The starting design was an antibody Fv modelled against the bacterial toxin Y4kP, lying mainly across the target's loops with its light chain making most of the contacts. All structures here were computed, and every change in binding is a prediction rather than a measurement.

Target sequence: MRLIWTRRYLRELDAIGVYIAERNPRAAAKVVRAIHQTTARLLSDNPHLGRSGEIEGTRELVVPGLPYIVAYRVTEEQVDIVFVQHAAREWPDDA

Starting design: VH: EVQLLESGGGLVQPGGSLRLSCAASGFTISKHRMSWVRQAPGKGLEWVSAIKSKSGTTYYADSVKGRFTISRDNSKNTLYLQMNSLRAEDTAVYYCAKEGRDGNYWGQGTLVTVSS VL: DIQMTQSPSSLSASVGDRVTITCRASQSDSHLANWYQQKPGKAPKLLIYAEKFLESGVPSRFSGSGSGTDFTLTISSLQPEDFATYYCQQRDRKSPVTFGQGTKVEIK

Computed backbone of the complex, before any changes:
Amino acid sequence: MRLIWTRRYLRELDAIGVYIAERNPRAAAKVVRAIHQTTARLLSDNPHLGRSGEIEGTRELVVPGLPYIVAYRVTEEQVDIVFVQHAAREWPDDA
Amino acid sequence: EVQLLESGGGLVQPGGSLRLSCAASGFTISKHRMSWVRQAPGKGLEWVSAIKSKSGTTYYADSVKGRFTISRDNSKNTLYLQMNSLRAEDTAVYYCAKEGRDGNYWGQGTLVTVSS
Amino acid sequence: DIQMTQSPSSLSASVGDRVTITCRASQSDSHLANWYQQKPGKAPKLLIYAEKFLESGVPSRFSGSGSGTDFTLTISSLQPEDFATYYCQQRDRKSPVTFGQGTKVEIK
Repeated sequence: MRLIWTRRYLRELDAIGVYIAERNPRAAAKVVRAIHQTTARLLSDNPHLGRSGEIEGTRELVVPGLPYIVAYRVTEEQVDIVFVQHAAREWPDDA
Repeated sequence: EVQLLESGGGLVQPGGSLRLSCAASGFTISKHRMSWVRQAPGKGLEWVSAIKSKSGTTYYADSVKGRFTISRDNSKNTLYLQMNSLRAEDTAVYYCAKEGRDGNYWGQGTLVTVSS
Repeated sequence: DIQMTQSPSSLSASVGDRVTITCRASQSDSHLANWYQQKPGKAPKLLIYAEKFLESGVPSRFSGSGSGTDFTLTISSLQPEDFATYYCQQRDRKSPVTFGQGTKVEIK
């Protein structure tokens, strides 16, 4: 199934990378790549793998082995990757 | 170093009012979800109220809704809990708590005793 | 709203024992459990967030897991400093935050 990477997701993924890089520059690139590649692999193969999301119409994928949660939508044609946040952060009110 | 220091607790009569303060240092309170959690003597933890970082939206436990008001003063980096119409069952240690990616922190608490 | 029910309410164990505490949410949903440790006279300390991730500085003998509405805190080899009361909490993303009633871990 086709994945659409939203600007919001990409901006938030970059912000995660910046946050980690302040503490461990080498780890930042590895974590960012792991989030993106794992999300791509899992949701291409099984779009309904995640749980029902807190925001209406979304699903949530807990990235295996990392404390990050990806919010996404499944339509008939595609999977829209809406945003990503650290699991300890406050969840947004809307998508 | 992140620190949270609650103050303003004390003895108050039923029906009275009290304002708790939580002075924060080492982080900016408006960037994080902040909460009040209480613990009655010998009892478990009970969530009381929260304020969201960005929107400033407030939430209250049913037991305090309409009587308590959470607020913050960003210029003083301080969280408040205004407690009105106090009841004996509000007797507890009140903790201020911060959430976030950079850590979860609690103050030492301040005791509120509601007694005749 | 979601209610969190812990079991057991208390337990006795020896140093070195494997200890397991469970927490059940009243509804199956997207909520993830946090776990806290509290020692007498002290504020609670976060151990586990989002079901299974260790807070910074927490020893690796602590672990968390979950399946559906059931969440588990495990201490793989109990240490003297682990005698405390443990609370699970629903990680609130939209609704009010709820704690379990607590589990007291005592030395045998």

Numbering is sequential along each chain; H: and L: mark the binder's heavy and light chains, and unprefixed residues are the target's. H:Arg33, H:Lys52 and H:Ser53 gathered around Glu90, while H:Arg101 rested on Tyr19 and His86. L:Tyr49 and L:Phe53 covered Leu66, Pro67, His86 and Ala88. L:Glu51 paired with Arg51, and CDR-L3 reached Glu54, Ala88, Arg89 and Trp91. This design was the first reference, the best so far against which a variant was judged.

The first variant, L:L32R, replaced a CDR-L1 leucine that grazed Arg51, Val62 and Ile69. Predicted binding was much weaker, and no reliable pose emerged. A positive charge beside Arg51 may have been hard to accommodate in these surroundings.

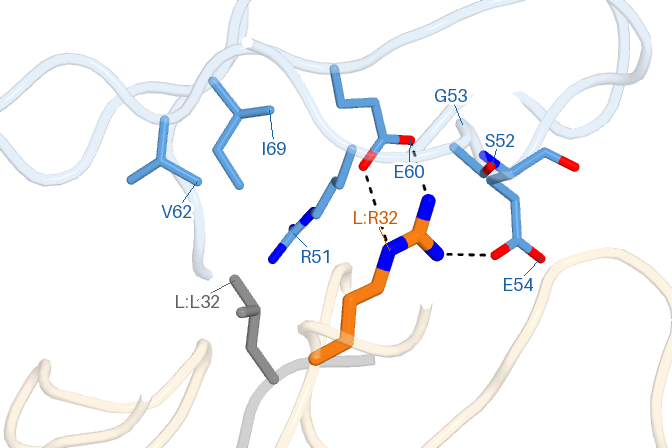
L:L32R near Arg51, Glu54, Glu60, Val62 and Ile69, with the old side chain gray, the new one orange and target residues blue. Here and below, any dashes link polar atoms that lie close in one sampled model; a bond that most other predictions lack is treated as absent in the text.

L:D29H, L:F53G and L:R93L came together. L:Asp29 had no steady contact, L:Phe53 lay against Leu66 and Pro67, and L:Arg93 against Glu54 and Trp91. The variant scored far below the reference and could not be placed with confidence. Loss of the aromatic ring is one plausible cause among the three.

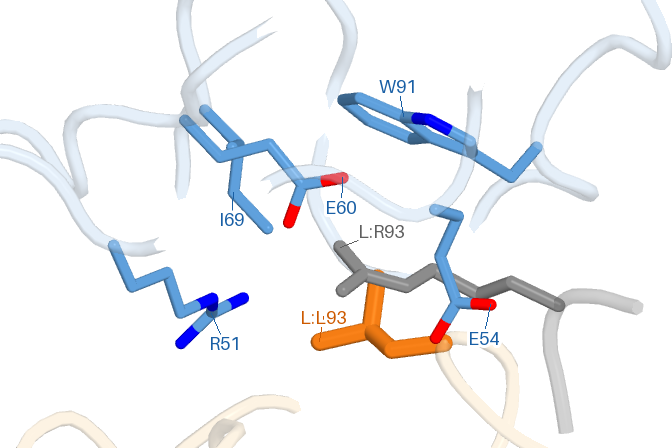
L:R93L with Glu54, Glu60 and Trp91.

Next came L:S30R, L:Y49M, L:E51G and L:K94H. L:Ser30 had brushed the Arg51 to Glu54 loop, L:Tyr49 had covered Pro67, His86 and Ala88, L:Glu51 had paired with Arg51, and L:Lys94 had hydrogen-bonded to the Glu54 backbone. This was expected to be a far weaker binder. Its pose was uncertain, perhaps because several anchors changed at once.

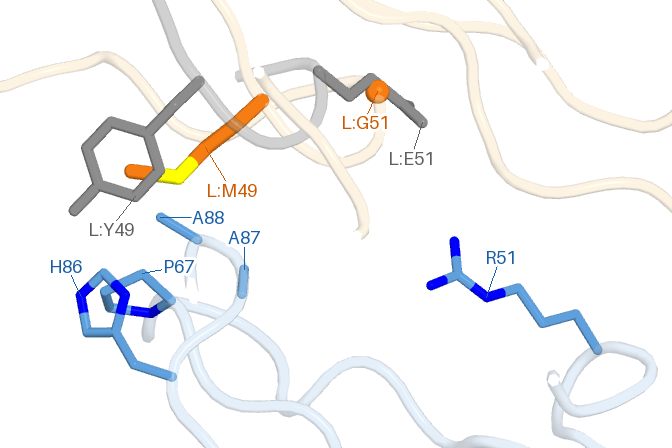
L:Y49M and L:E51G with Arg51, Pro67, His86 and Ala88.

Another variant combined H:E99S, L:H31Y, L:L32R and L:S95G. H:Glu99 and L:Ser95 had no steady contacts; L:His31 skimmed Arg51 and Glu54, and L:Leu32 skimmed Arg51, Val62 and Ile69. Predicted binding was much stronger, and this became the reference. L:Tyr31 packed along Arg51, Gly53 and Glu54 and hydrogen-bonded to the Ser52 backbone. L:Arg32, although close to the like charge of Arg51, formed salt bridges with Glu54 and Glu60 and touched Trp91. Since L:L32R had fared badly alone, its companions mattered, possibly by seating the loop so that the arginine could reach the acids. No single mutation can take the credit.

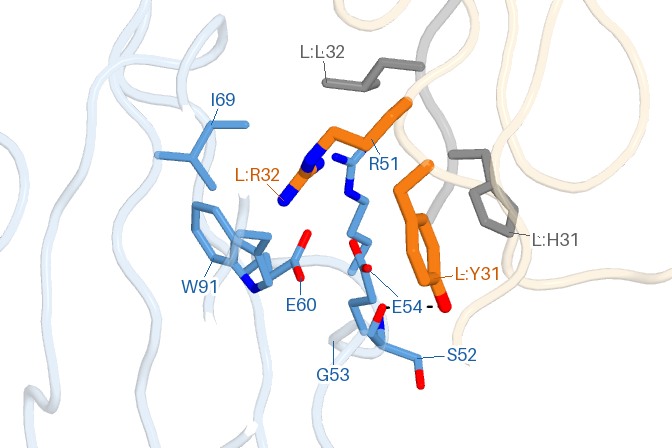
L:H31Y and L:L32R with Arg51, Ser52, Gly53, Glu54 and Glu60.

In CDR-H3, H:R101P replaced an arginine that by then packed against Tyr19, Tyr68 and His86 and hydrogen-bonded to Tyr68. The mutation was predicted to be helpful and was carried forward. The proline sat against His86 and Arg89, while L:Arg32 traded its Glu54 and Trp91 contacts for packing on Arg51 and Ile69. Proline may have stiffened the loop, and an uncharged ring probably suited the neighbourhood of Arg89.

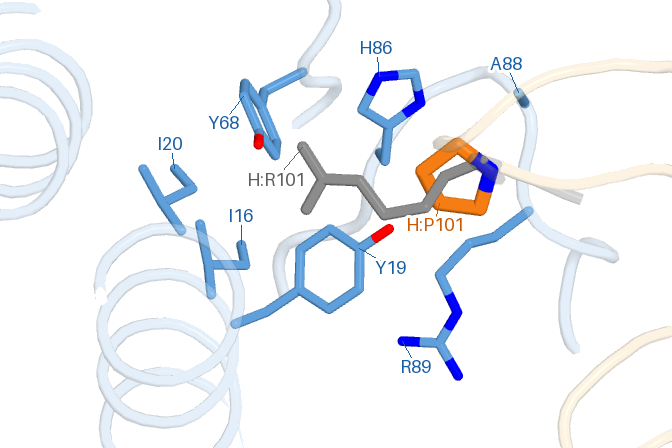
H:R101P with Tyr19, Tyr68, His86 and Arg89.

L:Y31N, L:R91F and L:K94T altered three interface residues. L:Tyr31 had contacted Arg51 and Glu54, L:Arg91 had bridged Glu54 and Glu60 while resting on Trp91, and L:Lys94 had paired with Asp93. The variant fell far below the reference in predicted binding. The asparagine scarcely reached Arg51, the phenylalanine lay on Ala88, and the threonine found no steady partner. Stripping positive charge from an acidic surface probably contributed.

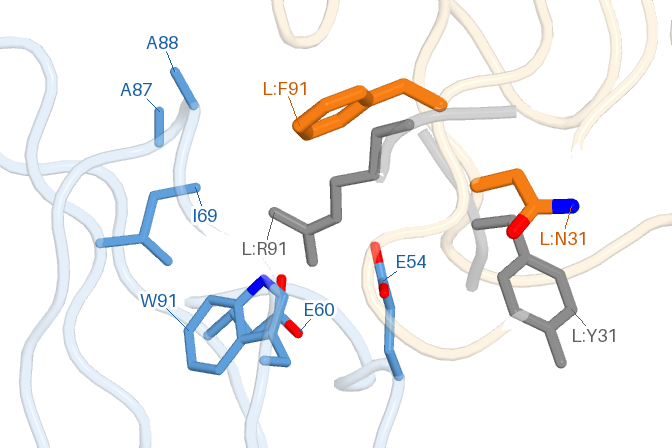
L:R91F and L:Y31N with Glu54, Glu60, Ala88 and Trp91.

L:S30A removed a hydroxyl from a serine that hydrogen-bonded to the backbone of Ser52 and Gly53. Predicted binding was weaker. The alanine made no lasting contact, and the neighbouring L:Tyr31 lost its backbone bond to Arg51, suggesting that the hydroxyl helped hold the two loops together.

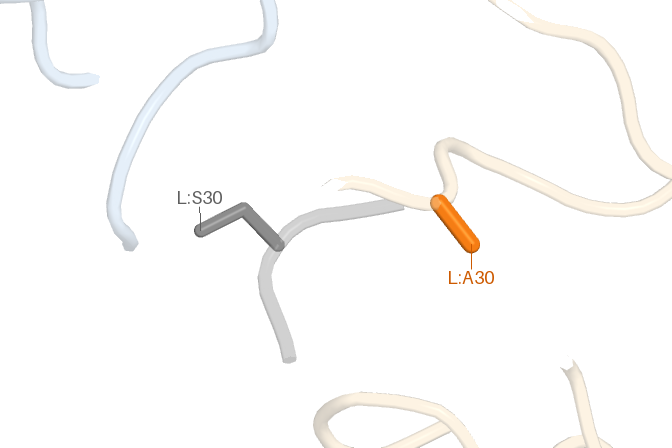
L:S30A, with the old binder laid onto the new pose and no target residue close enough to draw.

L:D92N changed a CDR-L3 aspartate that packed against Glu90 and shared a backbone hydrogen bond with Trp91. Despite the similar shapes, it was predicted to be very harmful. The asparagine kept neither contact, and L:Arg91 and L:Lys94 lost their packing on Trp91 and Asp93. The contacts do not explain why the charge mattered, though it may have organized this otherwise basic loop.

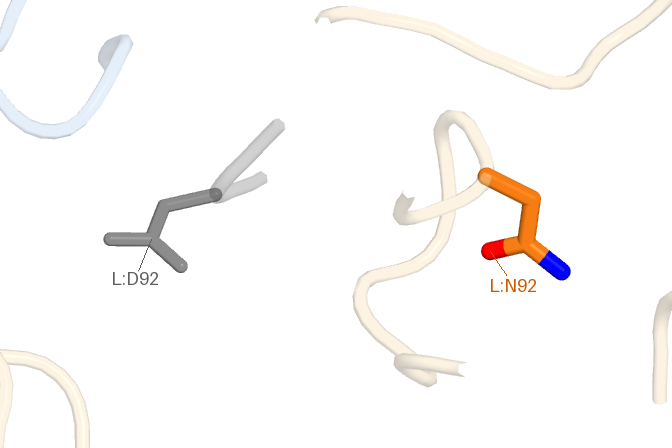
L:D92N, with the old binder laid onto the new pose and no target residue near enough to show.

H:G100D and H:D102S were joined by L:F53Y and L:R91P. H:Gly100 and H:Asp102 had only grazed Ala88 and Tyr19, respectively; L:Phe53 had covered Val62, Pro67, Ile69 and Ala87, and L:Arg91 had engaged Glu54, Glu60 and Trp91. The result was expected to be a much weaker binder and had no dependable pose. Proline could not supply the arginine's salt bridges, but any of the four may have contributed.

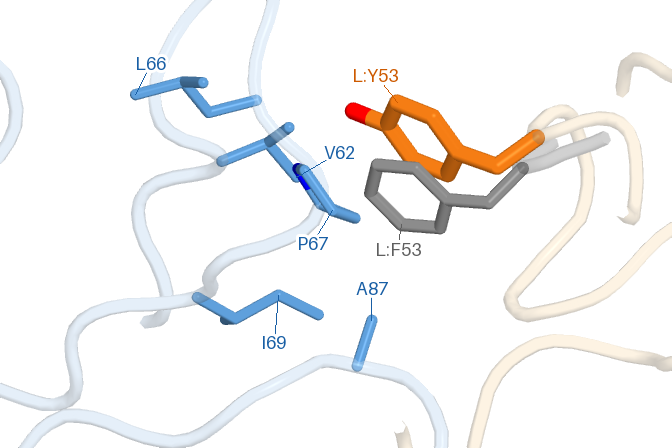
L:F53Y with Val62, Pro67, Ile69 and Ala87, the variant laid onto the earlier design's pose.

H:G100M, L:R91V and L:R93F introduced hydrophobic side chains in place of the glycine near Ala88 and two arginines, both paired with Glu54 and L:Arg91 also with Glu60. The variant scored well below the reference. The pose shifted: methionine met Ala88, phenylalanine met Trp91, valine hardly reached Glu54, and H:Pro101 left His86. The new packing apparently could not make up for the lost charge pairs and the displacement.

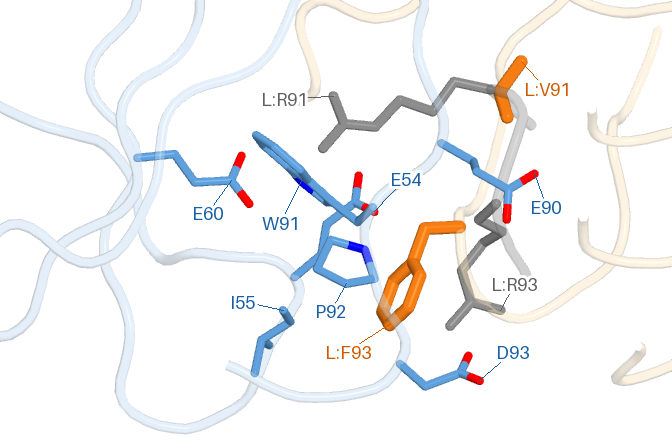
L:R93F and L:R91V with Glu54, Glu60 and Trp91.

H:K52R, H:K54N and L:E51D were made together. H:Lys52 then packed against Glu90, H:Lys54 had no steady partner, and L:Glu51 paired with Arg51. Predicted binding was stronger, making this the new reference. H:Arg52 formed salt bridges with both Glu90 and Asp93, L:Asp51 kept the Arg51 pairing, and H:Asn54 remained free of steady contact. H:Pro101 also gained Tyr19. Arginine's broad charged group may span two acids well, although its effect was not isolated.

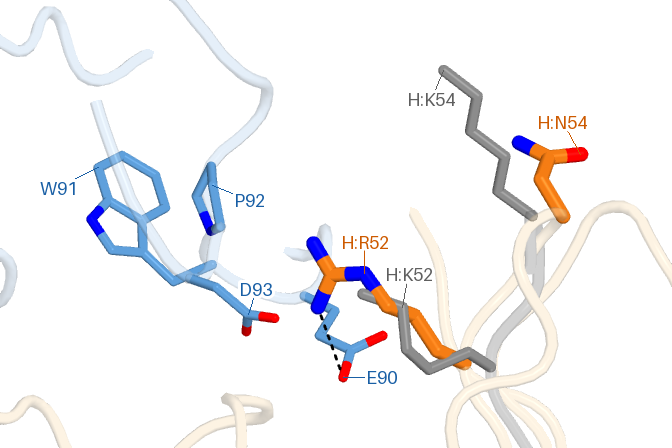
H:K52R and H:K54N with Glu90, Trp91 and Asp93.

H:G100F placed a ring where the glycine had just brushed Ala88. It was predicted to be strongly harmful. The phenylalanine packed on Ala88, but H:Pro101 lost Tyr19 and His86, and L:Asp92 lost its backbone bond to Trp91. Together with the aspartate and methionine variants, this suggested that the position had little room or needed glycine's flexibility.

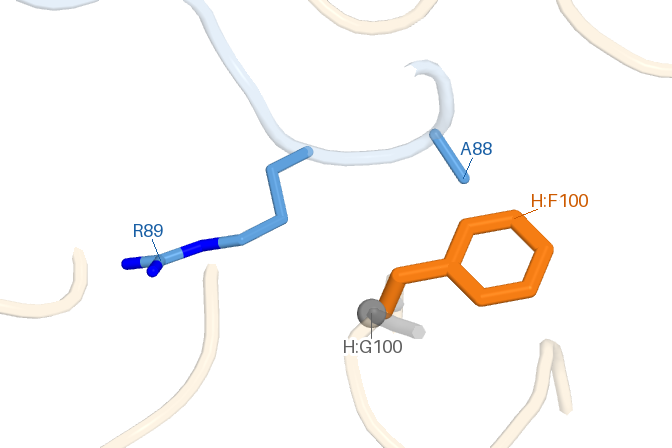
H:G100F with Ala88 and Arg89.

L:F53H exchanged the CDR-L2 ring lying on Val62, Pro67 and Ala87 for a smaller, more polar one. Predicted binding dropped sharply. Histidine retained only Ala87, so this nonpolar patch seemed to favor a fully hydrophobic ring, consistent with the earlier glycine and tyrosine variants.

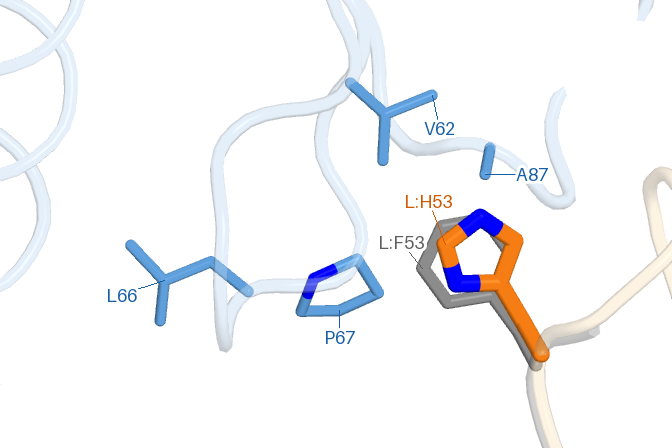
L:F53H with Val62, Leu66, Pro67 and Ala87.

A further variant carried H:R33T, H:S53G, L:Y49R and L:R91N. H:Arg33 had paired with Glu90, which H:Ser53 grazed; L:Tyr49 had covered His86, Ala87 and Ala88; and L:Arg91 had touched Trp91 and bonded to the backbone of Ala87 and Arg89. It scored far below the reference, with no trustworthy pose. Both chains had probably lost part of their hold on the same stretch of target.

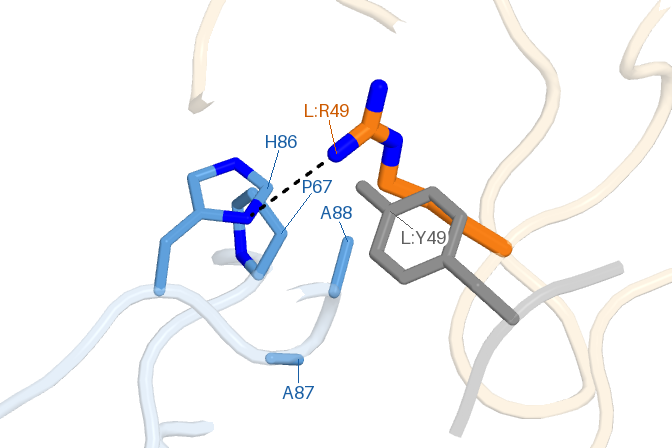
L:Y49R with Pro67, His86, Ala87 and Ala88.

L:Y49N changed only the framework tyrosine spanning His86, Ala87 and Ala88. The variant was expected to be a much weaker binder. Asparagine reached Ala88 alone, and L:Asp92 lost Glu90 and Trp91. The broad ring probably helped seat the whole segment, a role that methionine and arginine may also have failed to fill.

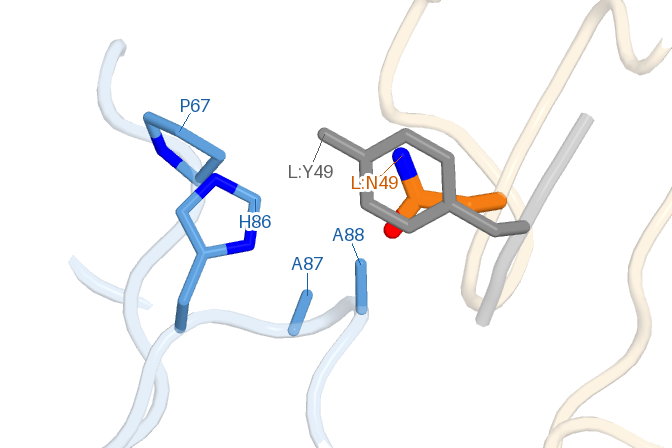
L:Y49N with Pro67, His86, Ala87 and Ala88.

The best design overall carried H:K52R, H:K54N, H:E99S, H:R101P, L:H31Y, L:L32R, L:E51D and L:S95G. Its predicted binding was much stronger than that of the starting design, and its interface was modelled with confidence.

Final design: VH: EVQLLESGGGLVQPGGSLRLSCAASGFTISKHRMSWVRQAPGKGLEWVSAIRSNSGTTYYADSVKGRFTISRDNSKNTLYLQMNSLRAEDTAVYYCAKSGPDGNYWGQGTLVTVSS VL: DIQMTQSPSSLSASVGDRVTITCRASQSDSYRANWYQQKPGKAPKLLIYADKFLESGVPSRFSGSGSGTDFTLTISSLQPEDFATYYCQQRDRKGPVTFGQGTKVEIK

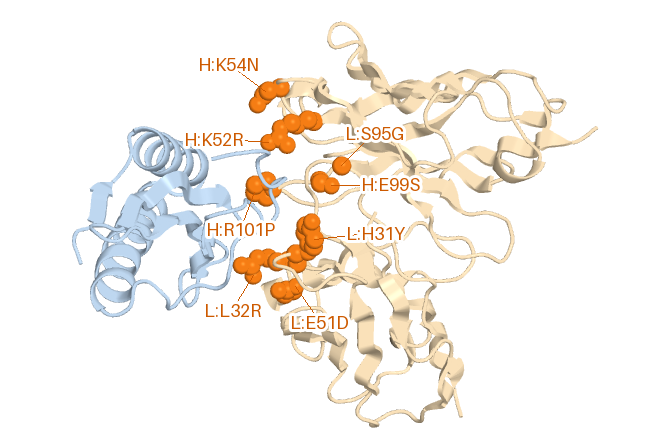
The whole final complex, with the target pale blue, the binder pale orange and side chains that differ from the start as orange spheres.

For this target, the predictions favored positive side chains facing its acids: H:Arg33 and H:Arg52 at Glu90, the latter also at Asp93, L:Arg93 at Glu54, and L:Arg32 at Glu60, though that arginine was favored only with its companion mutations. An acid at L:51 answered Arg51, beside a loop held by L:Ser30 and L:Tyr31. The aromatic rings of L:Tyr49 and L:Phe53 covered the surface from Val62 and Pro67 to His86 and Ala88, with the compact H:Pro101 alongside. L:Arg91 and L:Asp92 secured the backbone from Ala87 to Trp91. The predictions argued against bulk at H:100, smaller polar replacements for the two rings, and loss of the L:Ser30 hydroxyl or the L:Asp92 charge; every combination that replaced L:Arg91 was also disfavored.